# Editing a nanobody against gamma-glutamylcyclotransferase

The target is a gamma-glutamylcyclotransferase from Gammaproteobacteria.

Target sequence: MTIRVAVYGTLKKGLSNAHYLEHAHYLGTDCLTDIVLYDLGPWPGARLEASLGIDVEVYEIDTNQLQQLDELEDYDAIEPRNGMYDRIQIETRFGLAWVYLYLLPVEGRPRICSGGWLPGEGRDHRNMNDMEETTI

Starting nanobody, numbered sequentially along the chain: EVQLVESGGGLVQAGGSLRLFCAASGFTVSDYVMAWLRQAPGKRREWVALIFTDGITVYADSVKDRFTISRDNAKNTVSLQMNSLKPEDTAIYFCARADGPKIDLWGQGTQVTVSS

This is the structural model for those sequences.
């Protein structure tokens, strides 16, 4: 069974948790319009909301790697509401991939509706890139 | 050495109040997302409240408007003010640190018992 994950946060290349995927098969990038990001400070969270496109990296992984990601994201397979993140399958140009979805309240959090998240800025390039992507 | 030590638990009547404290050593609480979680007898752990590095707080629906998480950076502590306590709030309460969002440090827990 092929397992894919699409990542948008600290798991991306060059970011703090990228080592979790260092032995995974990188498939490429995609742009998902089914999610938005919220900037939580040290990491982001995605929600199922229509967007102008969120940049993701897609990897092929094995079951052990998925278990390690579930532990990182505080995903509870028995009762997801007890964890910080859930996960669902979203179609990518490489096929269905798991996407982690943030479960806790987002009031007061900056919303990123296009582009991506970078640590420490709270918005990445969202304001300018959102306007460019919308008009193009 | 990195650790979290909870205190302030005890027995309280329904409708009463209690304040829990979490003392951190070996790291600065304001550099991390800090949380309170609880585990009732026979139940799985559940989150109660979080305070993020920028000071934004979030609460589980079951405790919203009754509990307040706060942080004292000068004393390097996190606290949980619990008001209007109900018997279903009976649990062991744990202070926790989240990094990435993995919880990587737990306290030993403090028992809160709410009698009807």
């Amino acid at each position: 069974m092929t397992i894919r994950v699409a990542v948008y946060g600290t798991l991306k290349k060059g970011l703090s948790n990228a080592h979790y995927l260092e032995h995974a098969h990188y498939l490429g990038t995609d742009c998902l319009t089914d999610i938005v990001l919220y900037d939580l400070g040290p990491w982001p969270g995605a929600r199922l909301e229509a967007s102008l496109g969120i940049d993701v990296e897609v990897y092929e992984i094995d079951t052990n790697q998925l278990q390690q990601l579930d532990e990182l994201e505080d995903y509870d397979a028995i009762e997801p509401r007890n964890g910080m993140y859930d996960r669902i399958q979203i179609e990518t140009r490489f096929g269905l991939a798991w996407v982690y979805l943030y479960l806790l309240p987002v009031e007061g959090r900056p919303r990123i509706c296009s582009g991506g998240w970078l640590p420490g800025e709270g918005r990445d390039h969202r304001n300018m890139n959102d306007m460019e992507e919308t008009t193009i | 050495e990195v650790q979290l030590v909870e205190s302030g638990g005890g027995l309280v009547q329904a409708g009463g109040s209690l304040r829990l404290f979490c003392a951190a050593s070996g790291f600065t609480v304001s550099d991390y997302v800090m949380a309170w979680l609880r585990q009732a007898p026979g139940k799985r752990r559940e989150w109660v409240a979080l305070i993020f590095t920028d000071g934004i707080t979030v609460y589980a629906d079951s405790v919203k408007d009754r509990f307040t998480i706060s942080r004292d950076n000068a004393k390097n502590t996190v606290s949980l003010q619990m008001n209007s306590l109900k018997p279903e709030d009976t649990a062991i309460y744990f202070c926790a640190r989240a990094d990435g969002p993995k919880i990587d440090l737990w306290g030993q827990g403090t028992q809160v018992t709410v009698s009807s």

All structures and binding effects here are computed predictions, and it would take experiments to confirm them.

## 1. F52A

When F to A at position 52 was introduced into the starting nanobody, predicted binding was greatly weakened. In CDR2, F52 had packed against the target's L40 and R109, whereas the alanine variant had no reliable pose. A methyl group probably could not replace the broad surface that a ring offers to a leucine and an arginine's long stem.

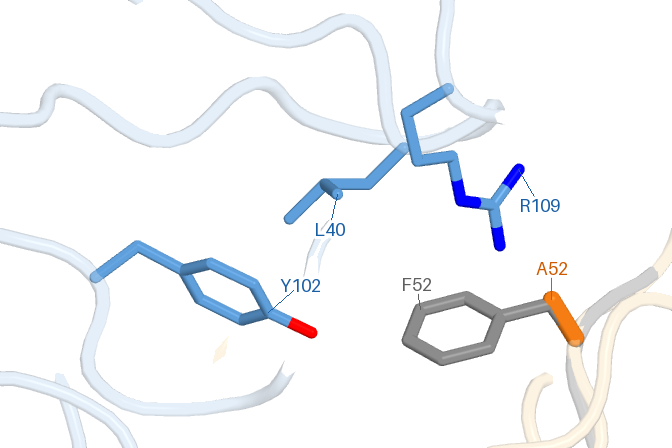
F52A laid onto the earlier design's pose near target L40, Y102 and R109, with the old side chain gray, the new one orange and target residues blue. Each close-up shows one of several predicted models, with close polar atoms joined by dashes; the description keeps to bonds found in a majority of the models.

## 2. A98K

A to K at position 98 improved predicted binding. This CDR3 alanine had only grazed the target's W43. Lysine formed a salt bridge with the target's D74 and packed against M84, so both its charged tip and its hydrocarbon stem seemed useful. The variant became the parent sequence.

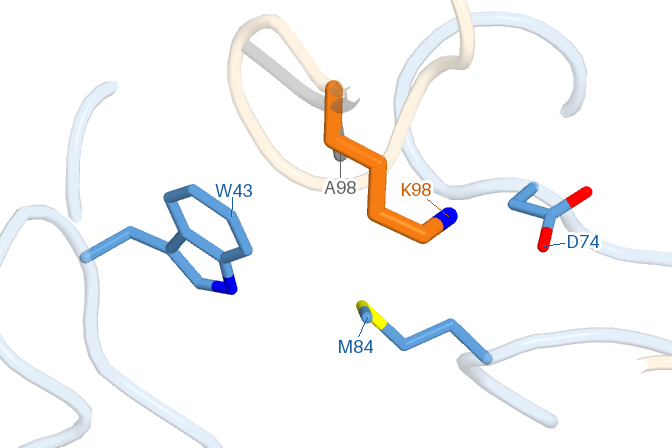
A98K with target W43, D74 and M84.

## 3. K102I

With K to I at position 102, predicted affinity sank far below that of the parent sequence. K102, in CDR3, had rested against the target's L72 and made a backbone-to-backbone hydrogen bond with it. The variant could not be docked with confidence. Isoleucine branches close to the backbone, which may have disturbed the loop shape behind that bond.

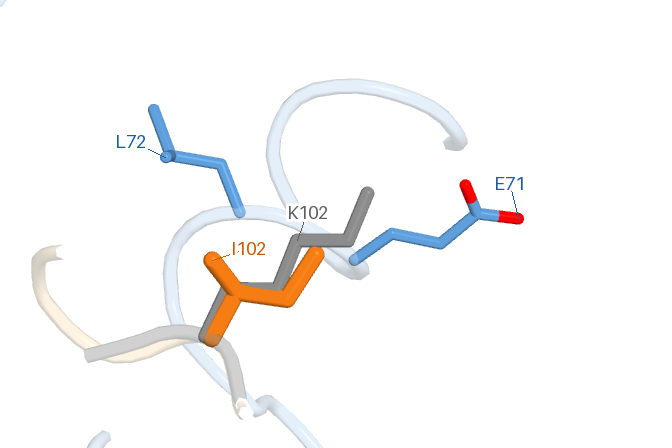
K102I laid onto the earlier design's pose, with target E71 and L72.

## 4. D54Y and V58A

Changing D to Y at position 54 and V to A at position 58 sharply reduced predicted binding. In CDR2, D54 had formed a salt bridge with the target's R109, while V58 lay against its P105. No dependable pose emerged. Losing either the charge pair or the nonpolar contact could have been responsible.

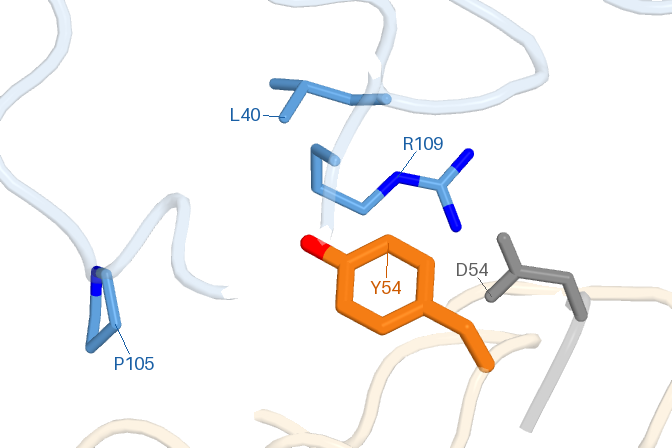
D54Y with target L40, P105 and R109.

## 5. F52G

Given G in place of F at position 52, predicted binding dropped steeply. Glycine left no side chain to meet the target's L40 and R109, and the binder's placement became uncertain. Its flexibility may have added to the cost, but the similar result with alanine pointed to the missing ring.

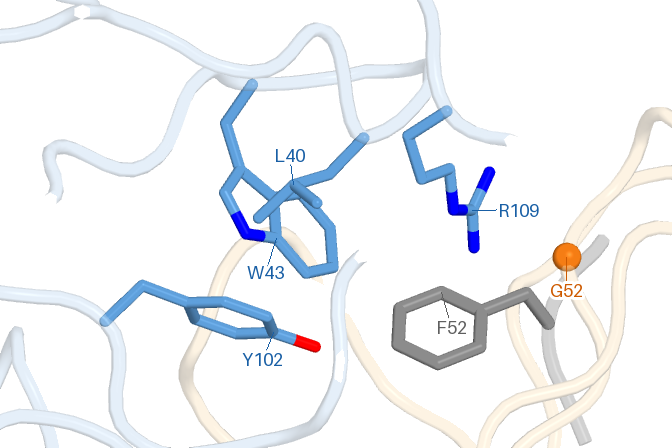
F52G with target L40, W43, Y102 and R109.

## 6. D54A and I56V

The affinity prediction for D to A at position 54 with I to V at position 56 was a large decline from the parent sequence. Both original residues had engaged the target's R109, D54 by charge and I56 by packing. The variant lacked a convincing pose, perhaps because the edits weakened both holds on that arginine at once.

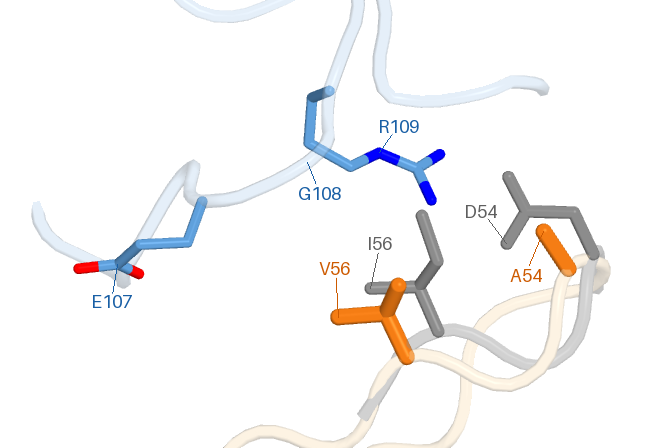
D54A and I56V with target E107, G108 and R109.

## 7. F52S and V58A

When F to S at position 52 and V to A at position 58 were introduced, predicted binding was much weaker. The ring that had met the target's L40 and R109 was gone, the side chain beside its P105 was shorter, and no clear pose remained. Earlier variants suggested that losing the ring was enough, so the cost of V58A stayed unknown.

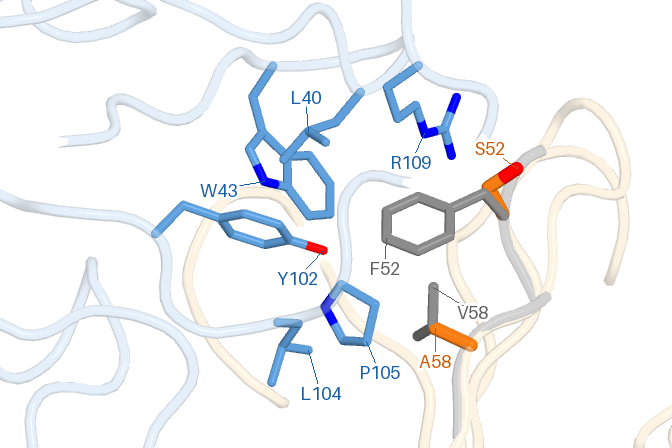
F52S and V58A laid onto the earlier design's pose, with target L40, L104, P105 and R109 among the residues drawn.

## 8. Y59D and D99E

Y to D at position 59, together with D to E at position 99, improved predicted binding. Neither the CDR2 position nor the CDR3 position touched the target consistently, before or after, so the contacts did not explain the gain. Both edits joined K98 in the parent sequence.

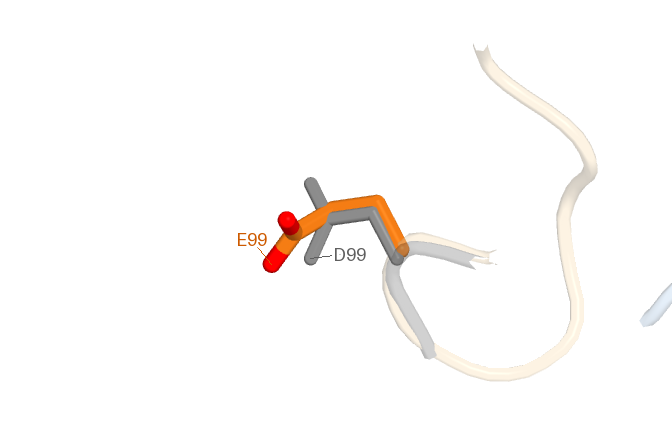
D99E, with no target residue close enough to be drawn.

## 9. F52Y and G100R

With F to Y at position 52 and G to R at position 100, predicted affinity fell well below that of the parent sequence. F52 had been packing against the target's R109. Tyrosine kept that contact, met L40 and hydrogen-bonded to Y102. In CDR3, G100 had only brushed the target's W43, while arginine lay against S16 and N17 and hydrogen-bonded to S16.

Elsewhere, however, the binder's L50 lost contact with target L104, and its I56 with target R109. The larger side chains may have gained their contacts by shifting CDR2 out of place, though neither edit could be singled out.

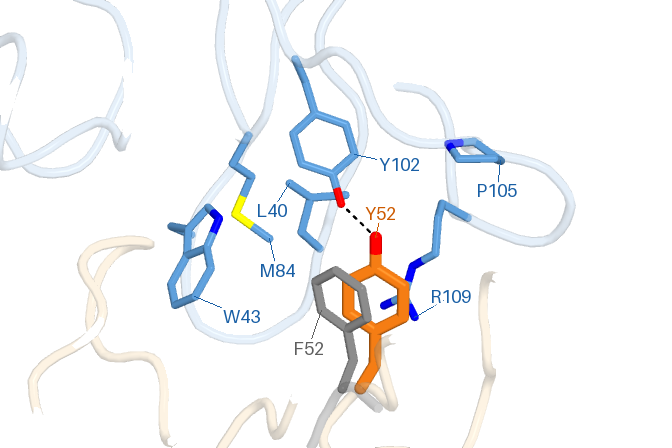
F52Y with nearby target residues, including L40, Y102 and R109.

## 10. F52L and G100R

Pairing F to L at position 52 with G to R at position 100 greatly reduced predicted binding. In the parent sequence, F52 leaned on the target's R109 and G100 hardly reached its W43; the variant had no trustworthy pose. Leucine is hydrophobic but lacks a flat face, which may have mattered, although the arginine could also have been at fault.

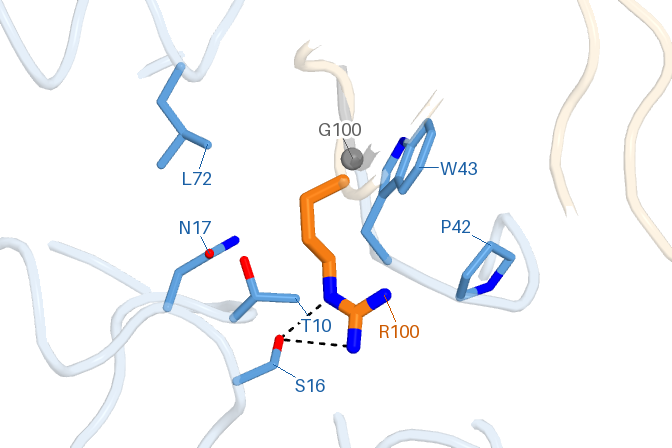
G100R with nearby target residues, including S16, N17 and W43.

## 11. T53I and G100N

Given T to I at position 53 and G to N at position 100, predicted binding dropped sharply. In CDR2, isoleucine packed against the target's P42, which threonine had only skimmed. Asparagine rested more fully on the target's W43 than glycine had, and hydrogen-bonded to S16. These apparently favorable contacts did not account for the decline.

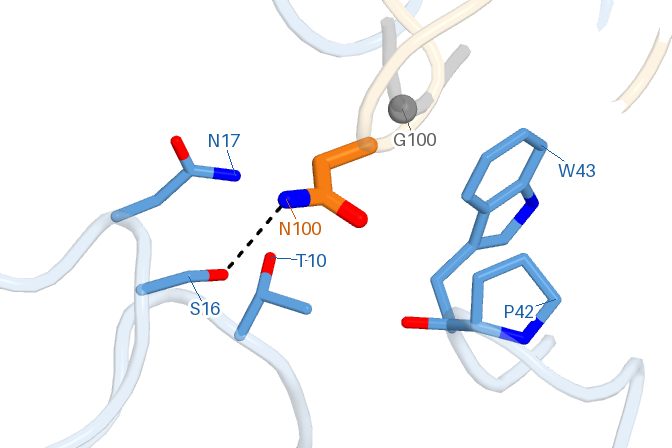
G100N with nearby target residues, including S16, P42 and W43.

## 12. I56V and V58Y

For I to V at position 56 with V to Y at position 58, the affinity prediction was a decline from the parent sequence. The shorter residue at 56 nearly lost touch with the target's R109. Tyrosine at 58 kept the packing on target L104 and P105 and added a hydrogen bond to the P105 backbone. The binder's framework W47 also gained hydrogen bonds to target R81 and N82. Looser packing on R109 may have outweighed these additions, but the edits were not separated.

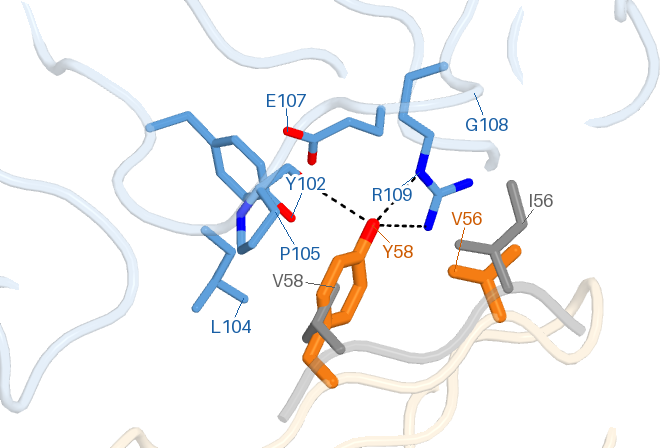
I56V and V58Y with nearby target residues, including L104, P105 and R109.

## 13. G100Q and I103P

When G to Q at position 100 and I to P at position 103 were introduced, predicted binding improved. Where glycine had just grazed the target's W43, glutamine hydrogen-bonded to N17 and packed against L72. Proline lightly touched the target's D74, whereas isoleucine had made no lasting contact, and the binder's K102 gained packing on target E71.

Glutamine may have had a suitable reach, proline may have stiffened CDR3, or both may have helped. The pair was carried into the parent sequence.

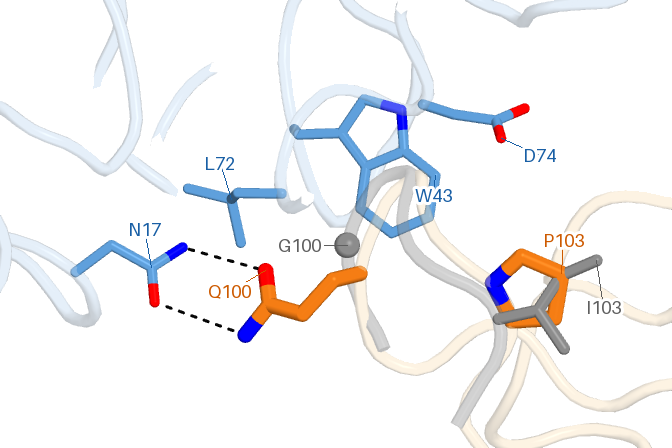
G100Q and I103P with target N17, W43, L72 and D74.

## 14. V33G and I56V

V to G at position 33, with I to V at position 56, greatly weakened predicted binding. In CDR1, glycine gave up valine's packing on the target's W43. Position 56 kept its contact with target R109 but lost G108, and the binder's L50 came away from target L104. Trimming both side chains probably loosened the fit across the interface.

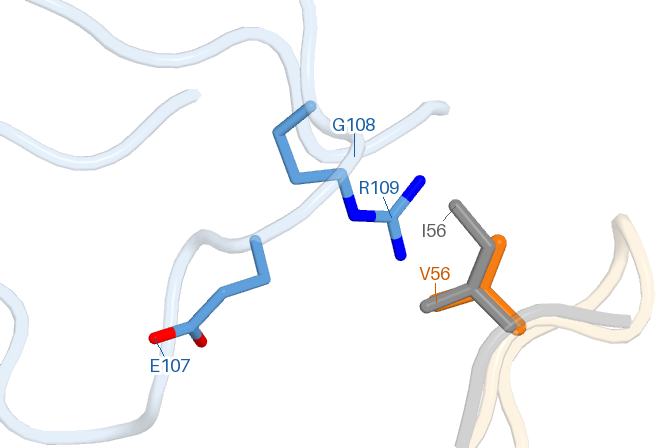
I56V with target E107, G108 and R109.

## 15. P101F

With P to F at position 101, predicted affinity sank far beneath that of the parent sequence. This CDR3 proline had nestled among the target's W43, E73, M84 and Y85, and the variant found no reliable pose. Phenylalanine was probably too bulky for the site, and it also removed proline's restraint on the backbone.

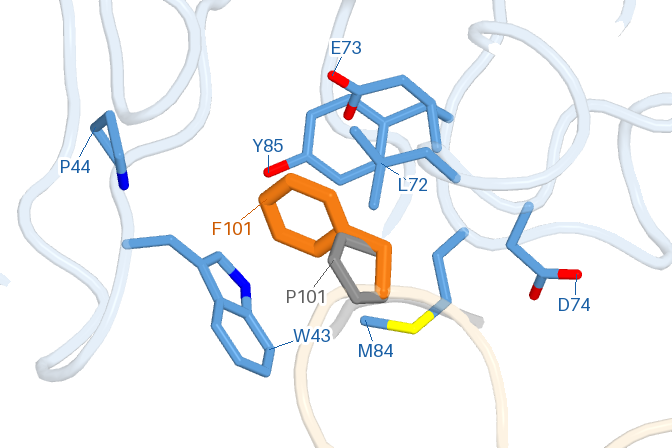
P101F with nearby target residues, including W43, E73, M84 and Y85.

## 16. L50S and K98M

Changing L to S at position 50 and K to M at position 98 reduced predicted binding severely. L50, in CDR2, had packed against the target's L104, while K98 paired with its D74 and lay against M84. The variant's pose was uncertain. Serine is a small, polar substitute for leucine and methionine cannot form a salt bridge, so either edit could have contributed.

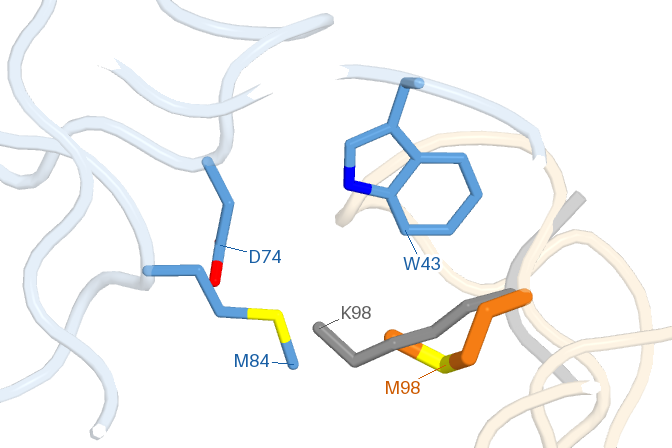
K98M with target W43, D74 and M84.

## What this target wants from a binder

The best design was variant 13, carrying A98K, Y59D, D99E, G100Q and I103P. It had a confidently modelled interface and was predicted to bind far better than the starting nanobody.

Final sequence: EVQLVESGGGLVQAGGSLRLFCAASGFTVSDYVMAWLRQAPGKRREWVALIFTDGITVDADSVKDRFTISRDNAKNTVSLQMNSLKPEDTAIYFCARKEQPKPDLWGQGTQVTVSS

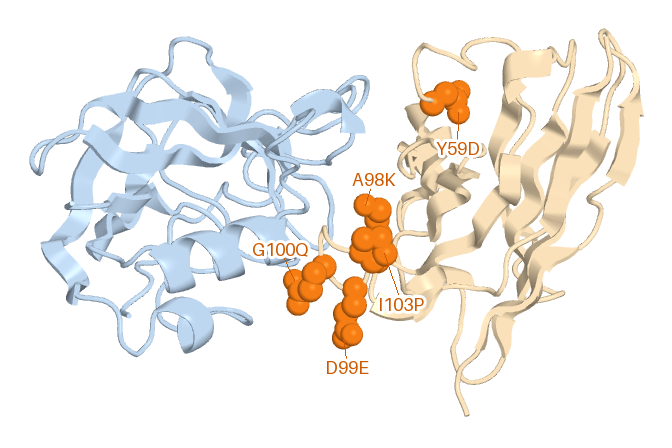
The final complex, with the target pale blue, the binder pale orange and side chains that differ from the start shown as orange spheres.

In CDR3, the predictions favor a long, positive side chain at 98 to reach target D74, and a compact proline at 101 among target W43, E73, M84 and Y85. They also favor lysine over isoleucine at 102, where the backbone bonds to target L72. Glutamine at 100, facing target N17 and L72, was favored together with proline at 103. The acidic pair D59 and E99 helped for reasons the contacts left open.

In CDR2, the predictions favor surrounding target R109 with phenylalanine at 52, a negative charge at 54 and isoleucine at 56. Nonpolar binder residues cover the other patches: V33 on target W43, W47 and L50 on target L104, and V58 on target P105. Apart from F52, the evidence for these comes from paired edits or contacts alone. Framework R44, never edited, adds a salt bridge to target D76.

The clearest things to avoid are a tiny residue at 52, a bulky ring at 101 and isoleucine at 102. Variants that trimmed the other nonpolar contacts or removed the charge at 54 or 98 also fared poorly. Extra hydrogen bonds alone did not ensure better predicted binding, particularly when existing packing was lost.